# Side-chain choices in a nanobody against a Gordonia amarae glyoxalase-like domain

The starting design was a 118-residue nanobody (VHH) that sat across two helical stretches of a glyoxalase-like domain-containing protein from Gordonia amarae. All structures and outcomes here were predicted computationally, and none was tested in an experiment.

Target sequence: MLELTDPEQKIQADDVRRTAEFWSAALGLSVSEAGDGAAALFDERHTVRMTVYPEQVGRQTLSKDTPIELRAYDTQDVVAAVERLTALGAGPLVGDSYPAHPGHASLTDPAGNVVSIRSALPAKPQ

Starting nanobody: QVQLQESGGGLVQPGGSLRLSCAASGSTSSIVAMGWYRQVPGKERELVATINRYGDTAFADSARGRFTISRGNAKNTVYLQMNNLKPEDTAVYYCWSQLLGRRDGDTWGQGTQVTVSS

Predicted starting complex, target first:
Amino acid sequence: MLELTDPEQKIQADDVRRTAEFWSAALGLSVSEAGDGAAALFDERHTVRMTVYPEQVGRQTLSKDTPIELRAYDTQDVVAAVERLTALGAGPLVGDSYPAHPGHASLTDPAGNVVSIRSALPAKPQ
Amino acid sequence: QVQLQESGGGLVQPGGSLRLSCAASGSTSSIVAMGWYRQVPGKERELVATINRYGDTAFADSARGRFTISRGNAKNTVYLQMNNLKPEDTAVYYCWSQLLGRRDGDTWGQGTQVTVSS
Repeated sequence: MLELTDPEQKIQADDVRRTAEFWSAALGLSVSEAGDGAAALFDERHTVRMTVYPEQVGRQTLSKDTPIELRAYDTQDVVAAVERLTALGAGPLVGDSYPAHPGHASLTDPAGNVVSIRSALPAKPQ
Repeated sequence: QVQLQESGGGLVQPGGSLRLSCAASGSTSSIVAMGWYRQVPGKERELVATINRYGDTAFADSARGRFTISRGNAKNTVYLQMNNLKPEDTAVYYCWSQLLGRRDGDTWGQGTQVTVSS
């Protein structure tokens, strides 16, 4: 199971709906409009866990190079997460391949934001 | 609830082609991605090709260049065109879909056997 490490993640996207739908499917979060073209993603307790802003909203420019950090349970879950996020529309950081290393992987979301996935547990012995 | 119906599997010689089809029914408006995974007995299910509602595609390295994925006119059907098939493509192929807002929102078809042999 993938979880955001930040209590509330803020990101920017040129296509807010597309990026919000990606994260909604990836994390099992509901989506609502948040004004000024932004989208809020919230959990079953109605806590906002992520907000996706249009790139032209002037509140604060967010760096696309600051990773969105995700935690997976173990190394097998990191591998499964890379495959699942790729199927939902995640892109590579380098090339057209997403090799999962034990315990850590990096991708981009549909807006180009960097996504870092780390396991909570060490890899199984080889 | 979404149901997936697969068709098009079968026996083919090396170098041959097959086209798999998958039709989704039920609550299909919440589907954000569809595609195909495959499984060889004793191994884990692996991604073959996927397409999301925005047209982004993903392919396994072994499929890239030989397989293409597309959506049908109604957008609730996906097709996997498999060309230049090799014996290592032999597997059960499962249609897959992902629903919006679901933590465990994967939906799977029953599987269709593809066998590539002389």

Numbering runs sequentially along each chain and follows no antibody scheme. At one helix, the nanobody's CDR2 made polar contacts: R53 formed a salt bridge with target E21, Y54 hydrogen-bonded to E21 and lay against R18, and D56 paired with R18. CDR3 met the same helix through L100 and G101, while R103 reached the target's N-terminal M1.

At the other helix, the nanobody's framework residue L47 rested on target E83, A58 on T86, and T50 and W96 on A87. Nanobody N52 and Q98 both met target L88. Each design below made one substitution in the parent sequence, meaning the best design up to that point.

## CDR2 and CDR3 across the two helices

Y54R replaced the CDR2 tyrosine that lay against target R18 and hydrogen-bonded to E21. Predicted affinity was far lower, and the starting design remained the parent sequence. The variant could not be placed on the target with confidence, so there were no reliable new contacts to examine. Arginine might seem a natural partner for E21, but it would also put a positive charge beside R18. A neutral ring can lie against an arginine while offering its hydroxyl to a glutamate, which probably suited this mixed patch better.

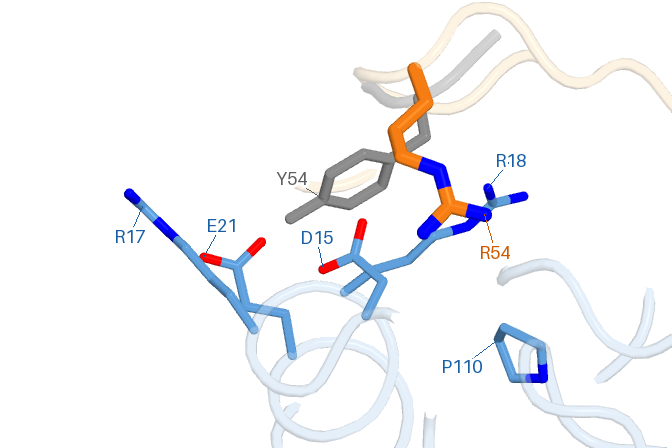
Y54R laid onto the earlier design's pose near target R17, R18 and E21, with the old side chain in gray, the new one in orange and target residues in blue. These views use one predicted model apiece and draw its polar contacts as dashes; only those that persist from model to model count as bonds in the text.

Q98W changed a CDR3 glutamine that hydrogen-bonded to target R84 and touched L88. This substitution was predicted to stabilize the complex, and it was carried forward. The tryptophan packed against R84 and L88 and made a hydrogen bond to the backbone of A25, linking the two helices. Nearby, the nanobody's V32 and R53 gained packing on E21, and L100 on A25, although G101 lost its hydrogen bond to S24. The indole likely covered more nonpolar surface than glutamine could while still supplying a hydrogen-bond donor.

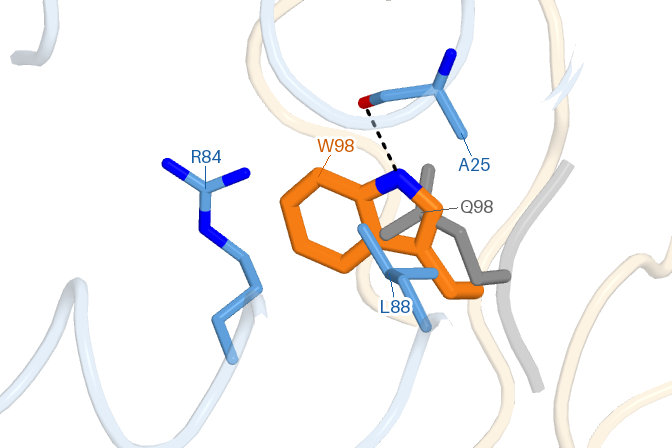
Q98W with target A25, R84 and L88.

Next came R103L, at the CDR3 arginine that rested on target M1. The design scored below the parent sequence, now the one carrying Q98W. Leucine touched L27 in place of M1. That hydrophobic contact apparently did not make up for the reach or charge of arginine near the target's N-terminus.

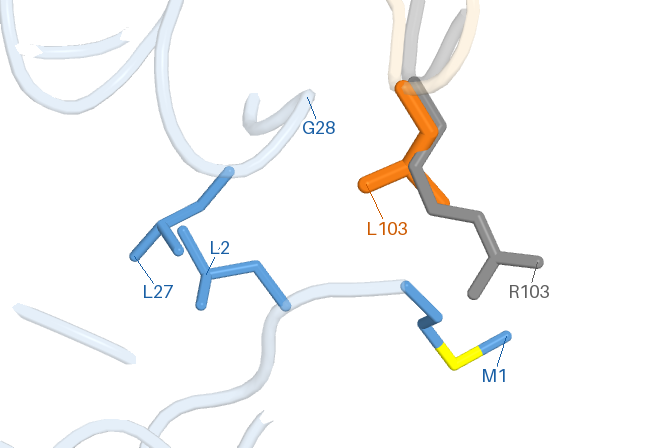
R103L with target M1, L2, L27 and G28.

In L100R, the outgoing CDR3 leucine had been lying on target S24 and A25. The substitution was expected to hurt binding and was dropped. Arginine held no consistent contact with the target, even with E21 nearby. Serine and alanine leave a shallow surface on a helix, and a charged group that favors water was probably a poor way to cover it.

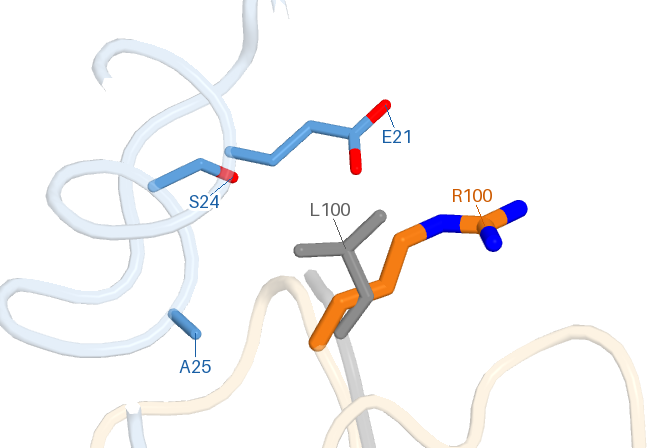
L100R with target E21, S24 and A25.

Y54K returned to the CDR2 tyrosine, which in this parent sequence packed against target R18 and E21 and hydrogen-bonded to E21. The predicted effect was very harmful, and tyrosine stayed. As with arginine, no dependable binding pose emerged. Both substitutions removed the ring and added a positive charge near R18, so either change, or both, could have been responsible.

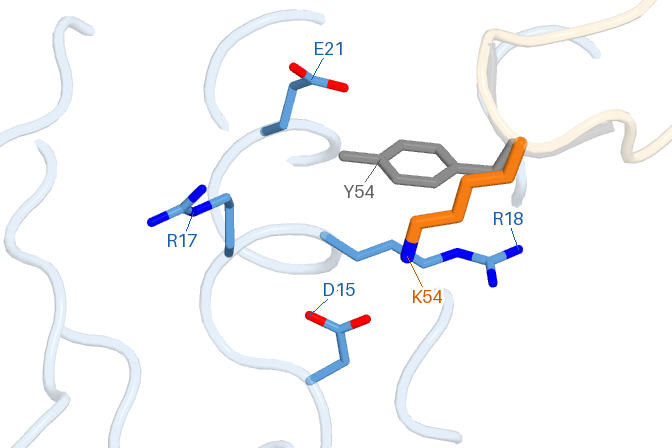
Y54K laid onto the earlier design's pose, with target D15, R17, R18 and E21.

D56N swapped the acid for an amide at the CDR2 position that formed a salt bridge with target R18. It was predicted to destabilize the complex severely and was not kept. Asparagine still hydrogen-bonded to R18, but the charge pairing was gone. Because the two side chains are so close in size and shape, the result pointed to the negative charge as the important feature.

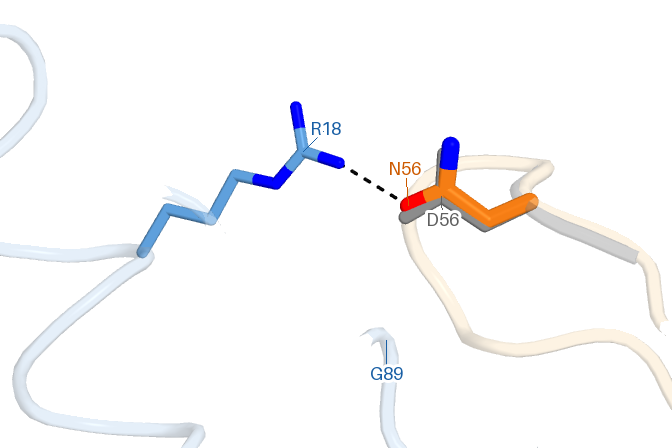
D56N with target R18 and G89.

N52H put an imidazole ring where a CDR2 asparagine had hydrogen-bonded to the backbone of target L88. This design scored far below the parent sequence. Its position on the target was uncertain, leaving the cause open. One plausible reading was that a residue sitting so close to the target's backbone had little room for a ring.

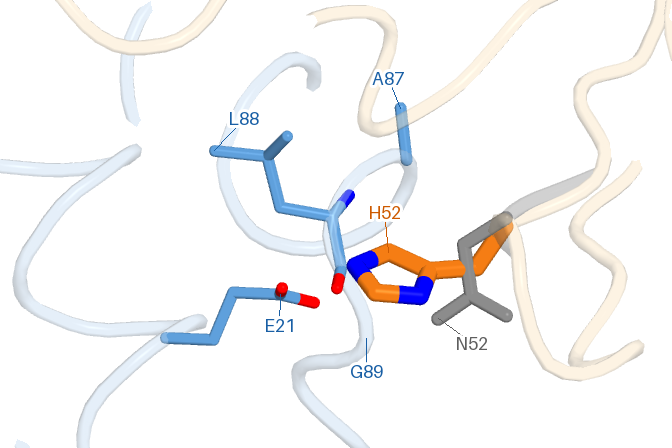
N52H laid onto the earlier design's pose, with target E21, A87, L88 and G89.

## The CDR3 edge and the end of the second helix

R102Q altered a CDR3 arginine that only grazed target A25 and G28. The substitution was predicted to be harmless, though it offered no clear gain, and the parent sequence kept its arginine. Glutamine brushed the same residues just as lightly. With so little contact, this side chain and its charge probably contributed little to the interface.

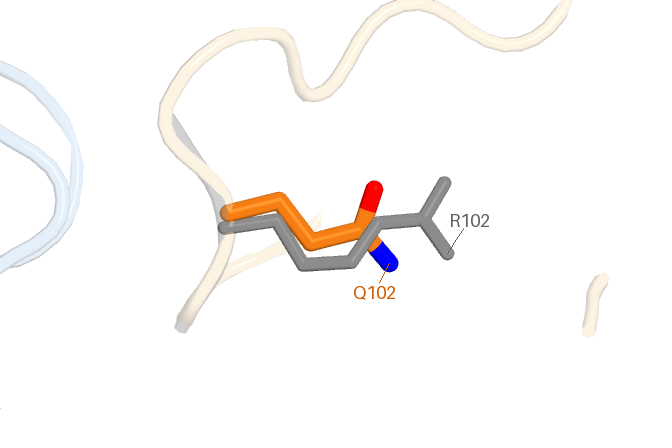
R102Q, with no target residue close enough to be drawn.

R103E reversed the charge of the neighboring arginine, the one that rested on target M1. Predicted affinity was lower, so it was set aside. Glutamate made only glancing contact with M1 and G28. It is shorter than arginine, and its negative charge may also have been unwelcome near target E3. Reach and charge changed together, so their effects could not be separated.

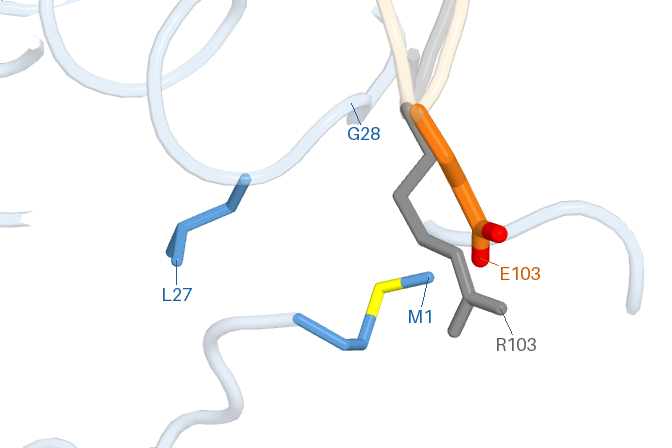
R103E with target M1, L27 and G28.

With N52Q, the CDR2 asparagine that bonded to the backbone of target L88 grew by one methylene. This was expected to hurt binding badly, and the parent sequence stood. The prediction did not settle on a trustworthy pose. Since the amide chemistry was unchanged, the extra length was the likely problem, in keeping with the histidine result.

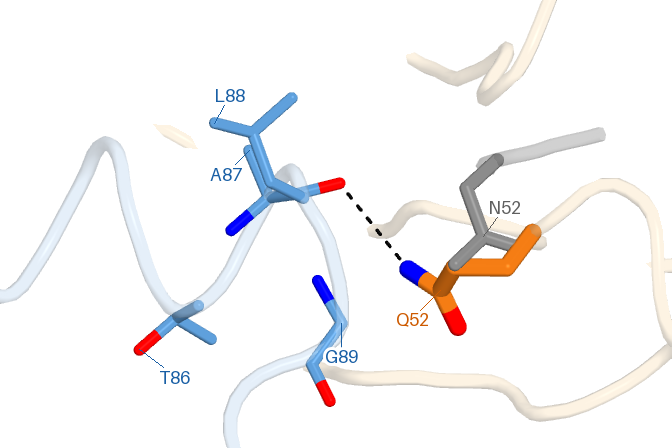
N52Q with target T86, A87, L88 and G89.

## The surface around target E21, S24 and A25

L100I moved the branch point of the CDR3 leucine that covered target S24 and A25. Predicted affinity was about the same, and leucine was retained. Isoleucine touched both residues and also E21. The site seemed to accept another aliphatic side chain of the same size, and the added contact brought no evident benefit.

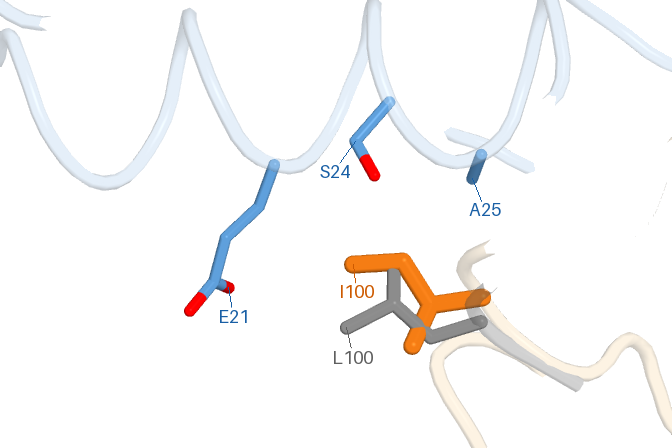
L100I with target E21, S24 and A25.

L100Y placed an aromatic ring at that same position over target S24 and A25. The substitution was predicted to be harmful and went no further. Tyrosine kept the contact with A25 but not S24, and the nanobody's V32 shifted from E21 to A25. A broad, rigid ring probably fitted the helix surface less well than the aliphatic side chains did.

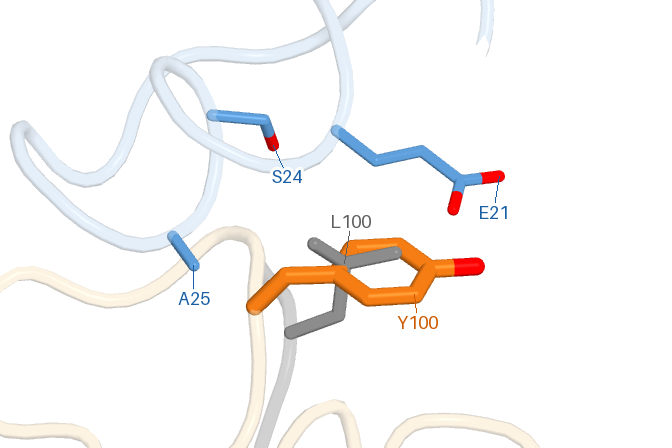
L100Y with target E21, S24 and A25.

V32K changed a CDR1 valine that packed against target E21. The design scored far below the parent sequence and was discarded. No convincing pose was found, so there was no evidence of a lysine salt bridge with E21. That glutamate was already engaged by the nanobody's R53 and Y54, and a long, charged side chain may have been hard to accommodate in the space valine had filled.

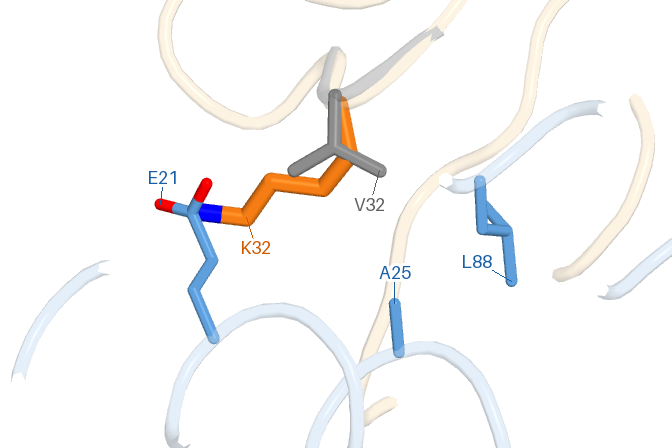
V32K laid onto the earlier design's pose, with target E21, A25 and L88.

## Contacts at target L88 and along the first helix

N52T introduced a short, branched alcohol in place of the CDR2 asparagine and its hydrogen bond to the backbone of target L88. Predicted affinity was higher, and the parent sequence became Q98W + N52T. Threonine packed against L88 without that hydrogen bond, so the bond was evidently dispensable.

Several neighbors changed too. The nanobody's D56 gained contact with target G89, and G101 recovered its hydrogen bond to S24. On the other hand, V32 lost its packing on E21, L100 lost S24, and R53 came close to the like-charged target R17. A compact polar residue may have let the loops settle more favorably overall, which would fit the poor results with the larger histidine and glutamine.

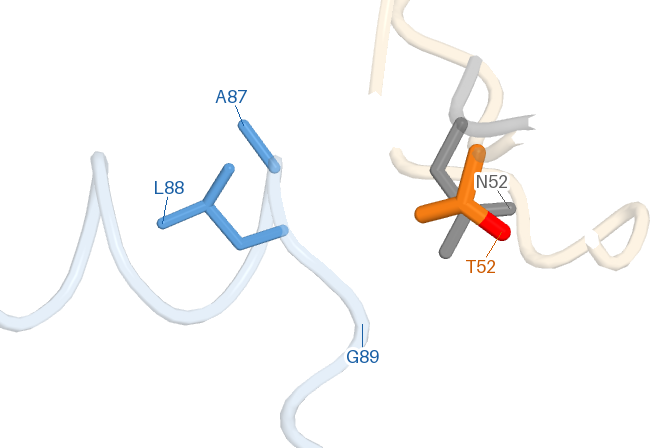
N52T with target A87, L88 and G89.

L100M replaced the CDR3 leucine, which in the new parent sequence lay against target E21. It was expected to help binding and was adopted, giving Q98W + N52T + L100M. Methionine stretched across E21, S24 and A25, and the adjacent G101 gained a backbone-to-backbone hydrogen bond with S24. Isoleucine had touched the same residues without a gain, albeit in an earlier parent sequence. The advantage may therefore have come from how an unbranched, flexible, nonpolar chain followed the helix and let G101 approach it.

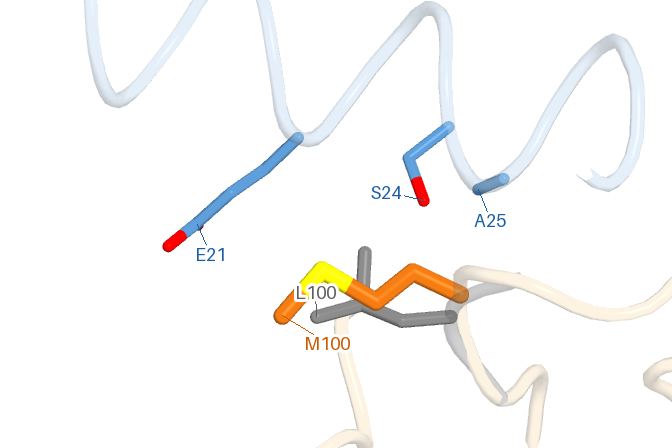
L100M with target E21, S24 and A25.

T52V exchanged a hydroxyl for a methyl on the CDR2 threonine that packed against target L88. The predicted result was a strongly destabilized complex, so threonine stayed. Valine still touched L88, and the nanobody's T50 gained a hydrogen bond to the backbone of A87, but D56 lost G89 and M100 lost A25. These shifts did not fully explain so large a drop. Valine and threonine have nearly the same shape, which suggested that the position needed polarity as well as small size, perhaps to support the CDR2 loop itself.

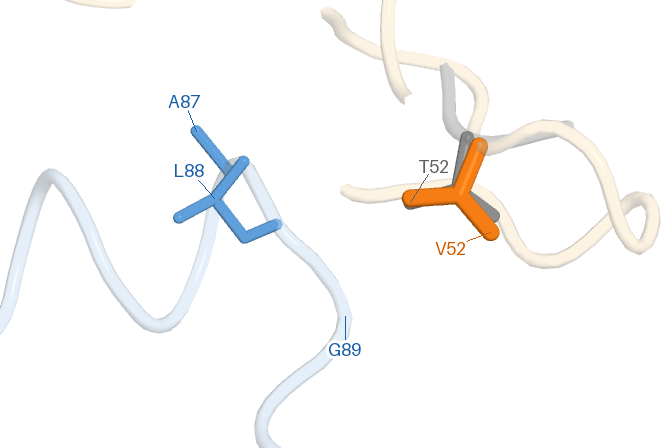
T52V with target A87, L88 and G89.

## The charged contacts at target E3 and R18

R103N shortened the CDR3 arginine, which by now packed on target M1, hydrogen-bonded to the backbone of L2 and formed a salt bridge with E3. This design scored below the parent sequence and was not retained. Asparagine lost those interactions and merely skimmed L27 and G28. Leucine, glutamate and asparagine had all fallen short here, suggesting that the N-terminus favored a long, positively charged donor.

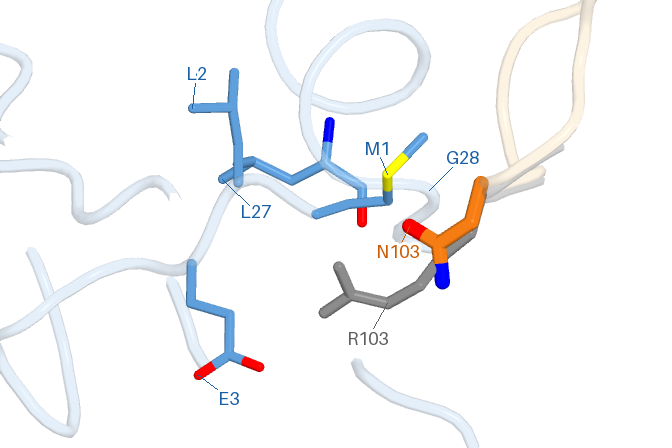
R103N with target M1, L2, E3, L27 and G28.

D56W put a large aromatic residue in place of the CDR2 aspartate that paired with target R18 and touched G89. Predicted affinity was far lower, and aspartate remained. The variant had no reliable placement on the target. Tryptophan can stack with arginine, but here it removed the charge that D56N had already suggested was important, and its bulk may have added a clash.

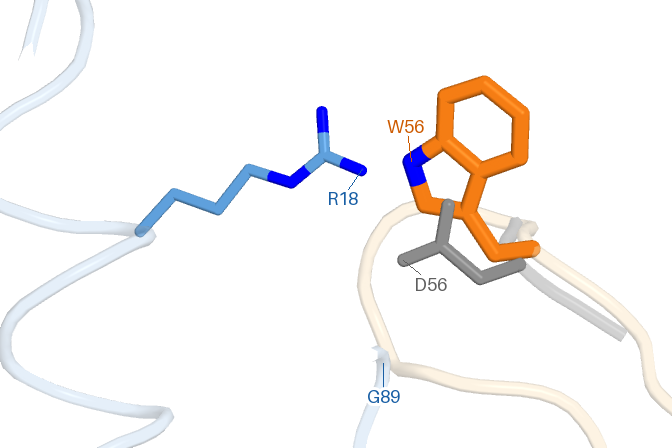
D56W laid onto the earlier design's pose, with target R18 and G89.

## What the predictions favor at this interface

The best design overall was N52T + Q98W + L100M. It scored far above the starting design, and its interface was predicted with confidence.

Final nanobody: QVQLQESGGGLVQPGGSLRLSCAASGSTSSIVAMGWYRQVPGKERELVATITRYGDTAFADSARGRFTISRGNAKNTVYLQMNNLKPEDTAVYYCWSWLMGRRDGDTWGQGTQVTVSS

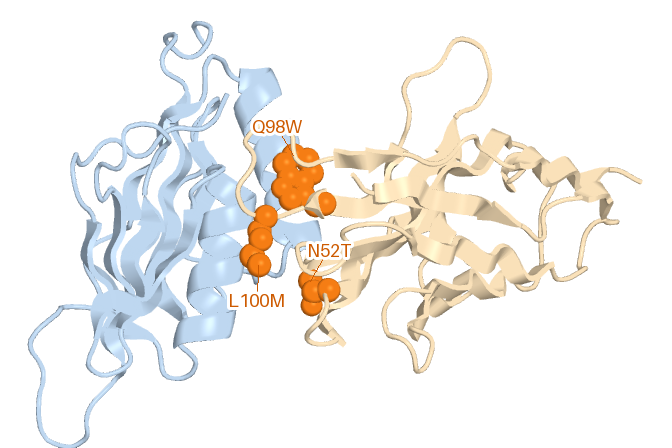
The whole final complex, with the target in pale blue, the nanobody in pale orange and the side chains that differ from the start as orange spheres.

The predictions favored a binder that spanned both helices. Between them, nanobody position 98 did better with tryptophan, which packed on target A25, R84 and L88 and bonded to the A25 backbone. Position 100 favored a flexible nonpolar chain over E21, S24 and A25, with methionine best, leucine and isoleucine comparable to each other, and arginine or tyrosine poorer. Position 52 needed a small polar residue beside L88, preferably threonine, and tolerated neither the longer histidine and glutamine nor the nonpolar valine.

The charged parts of the target favored the nanobody's original partners: a negative D56 for R18, the neutral ring and hydroxyl of Y54 for R18 and E21, and the long, positive R103 for M1, L2 and E3. Position 102 accepted glutamine as readily as arginine. The nanobody's L47, T50, R53, A58, W96 and G101 also made contacts but were never varied, so their preferences remained unknown.

In these predictions, the main things to avoid were removing the charge at 56, enlarging 52 or making it nonpolar, and shortening 103. Adding a positive residue near target E21 was also unfavorable at each of the nanobody positions where it was tried: 32, 54 and 100.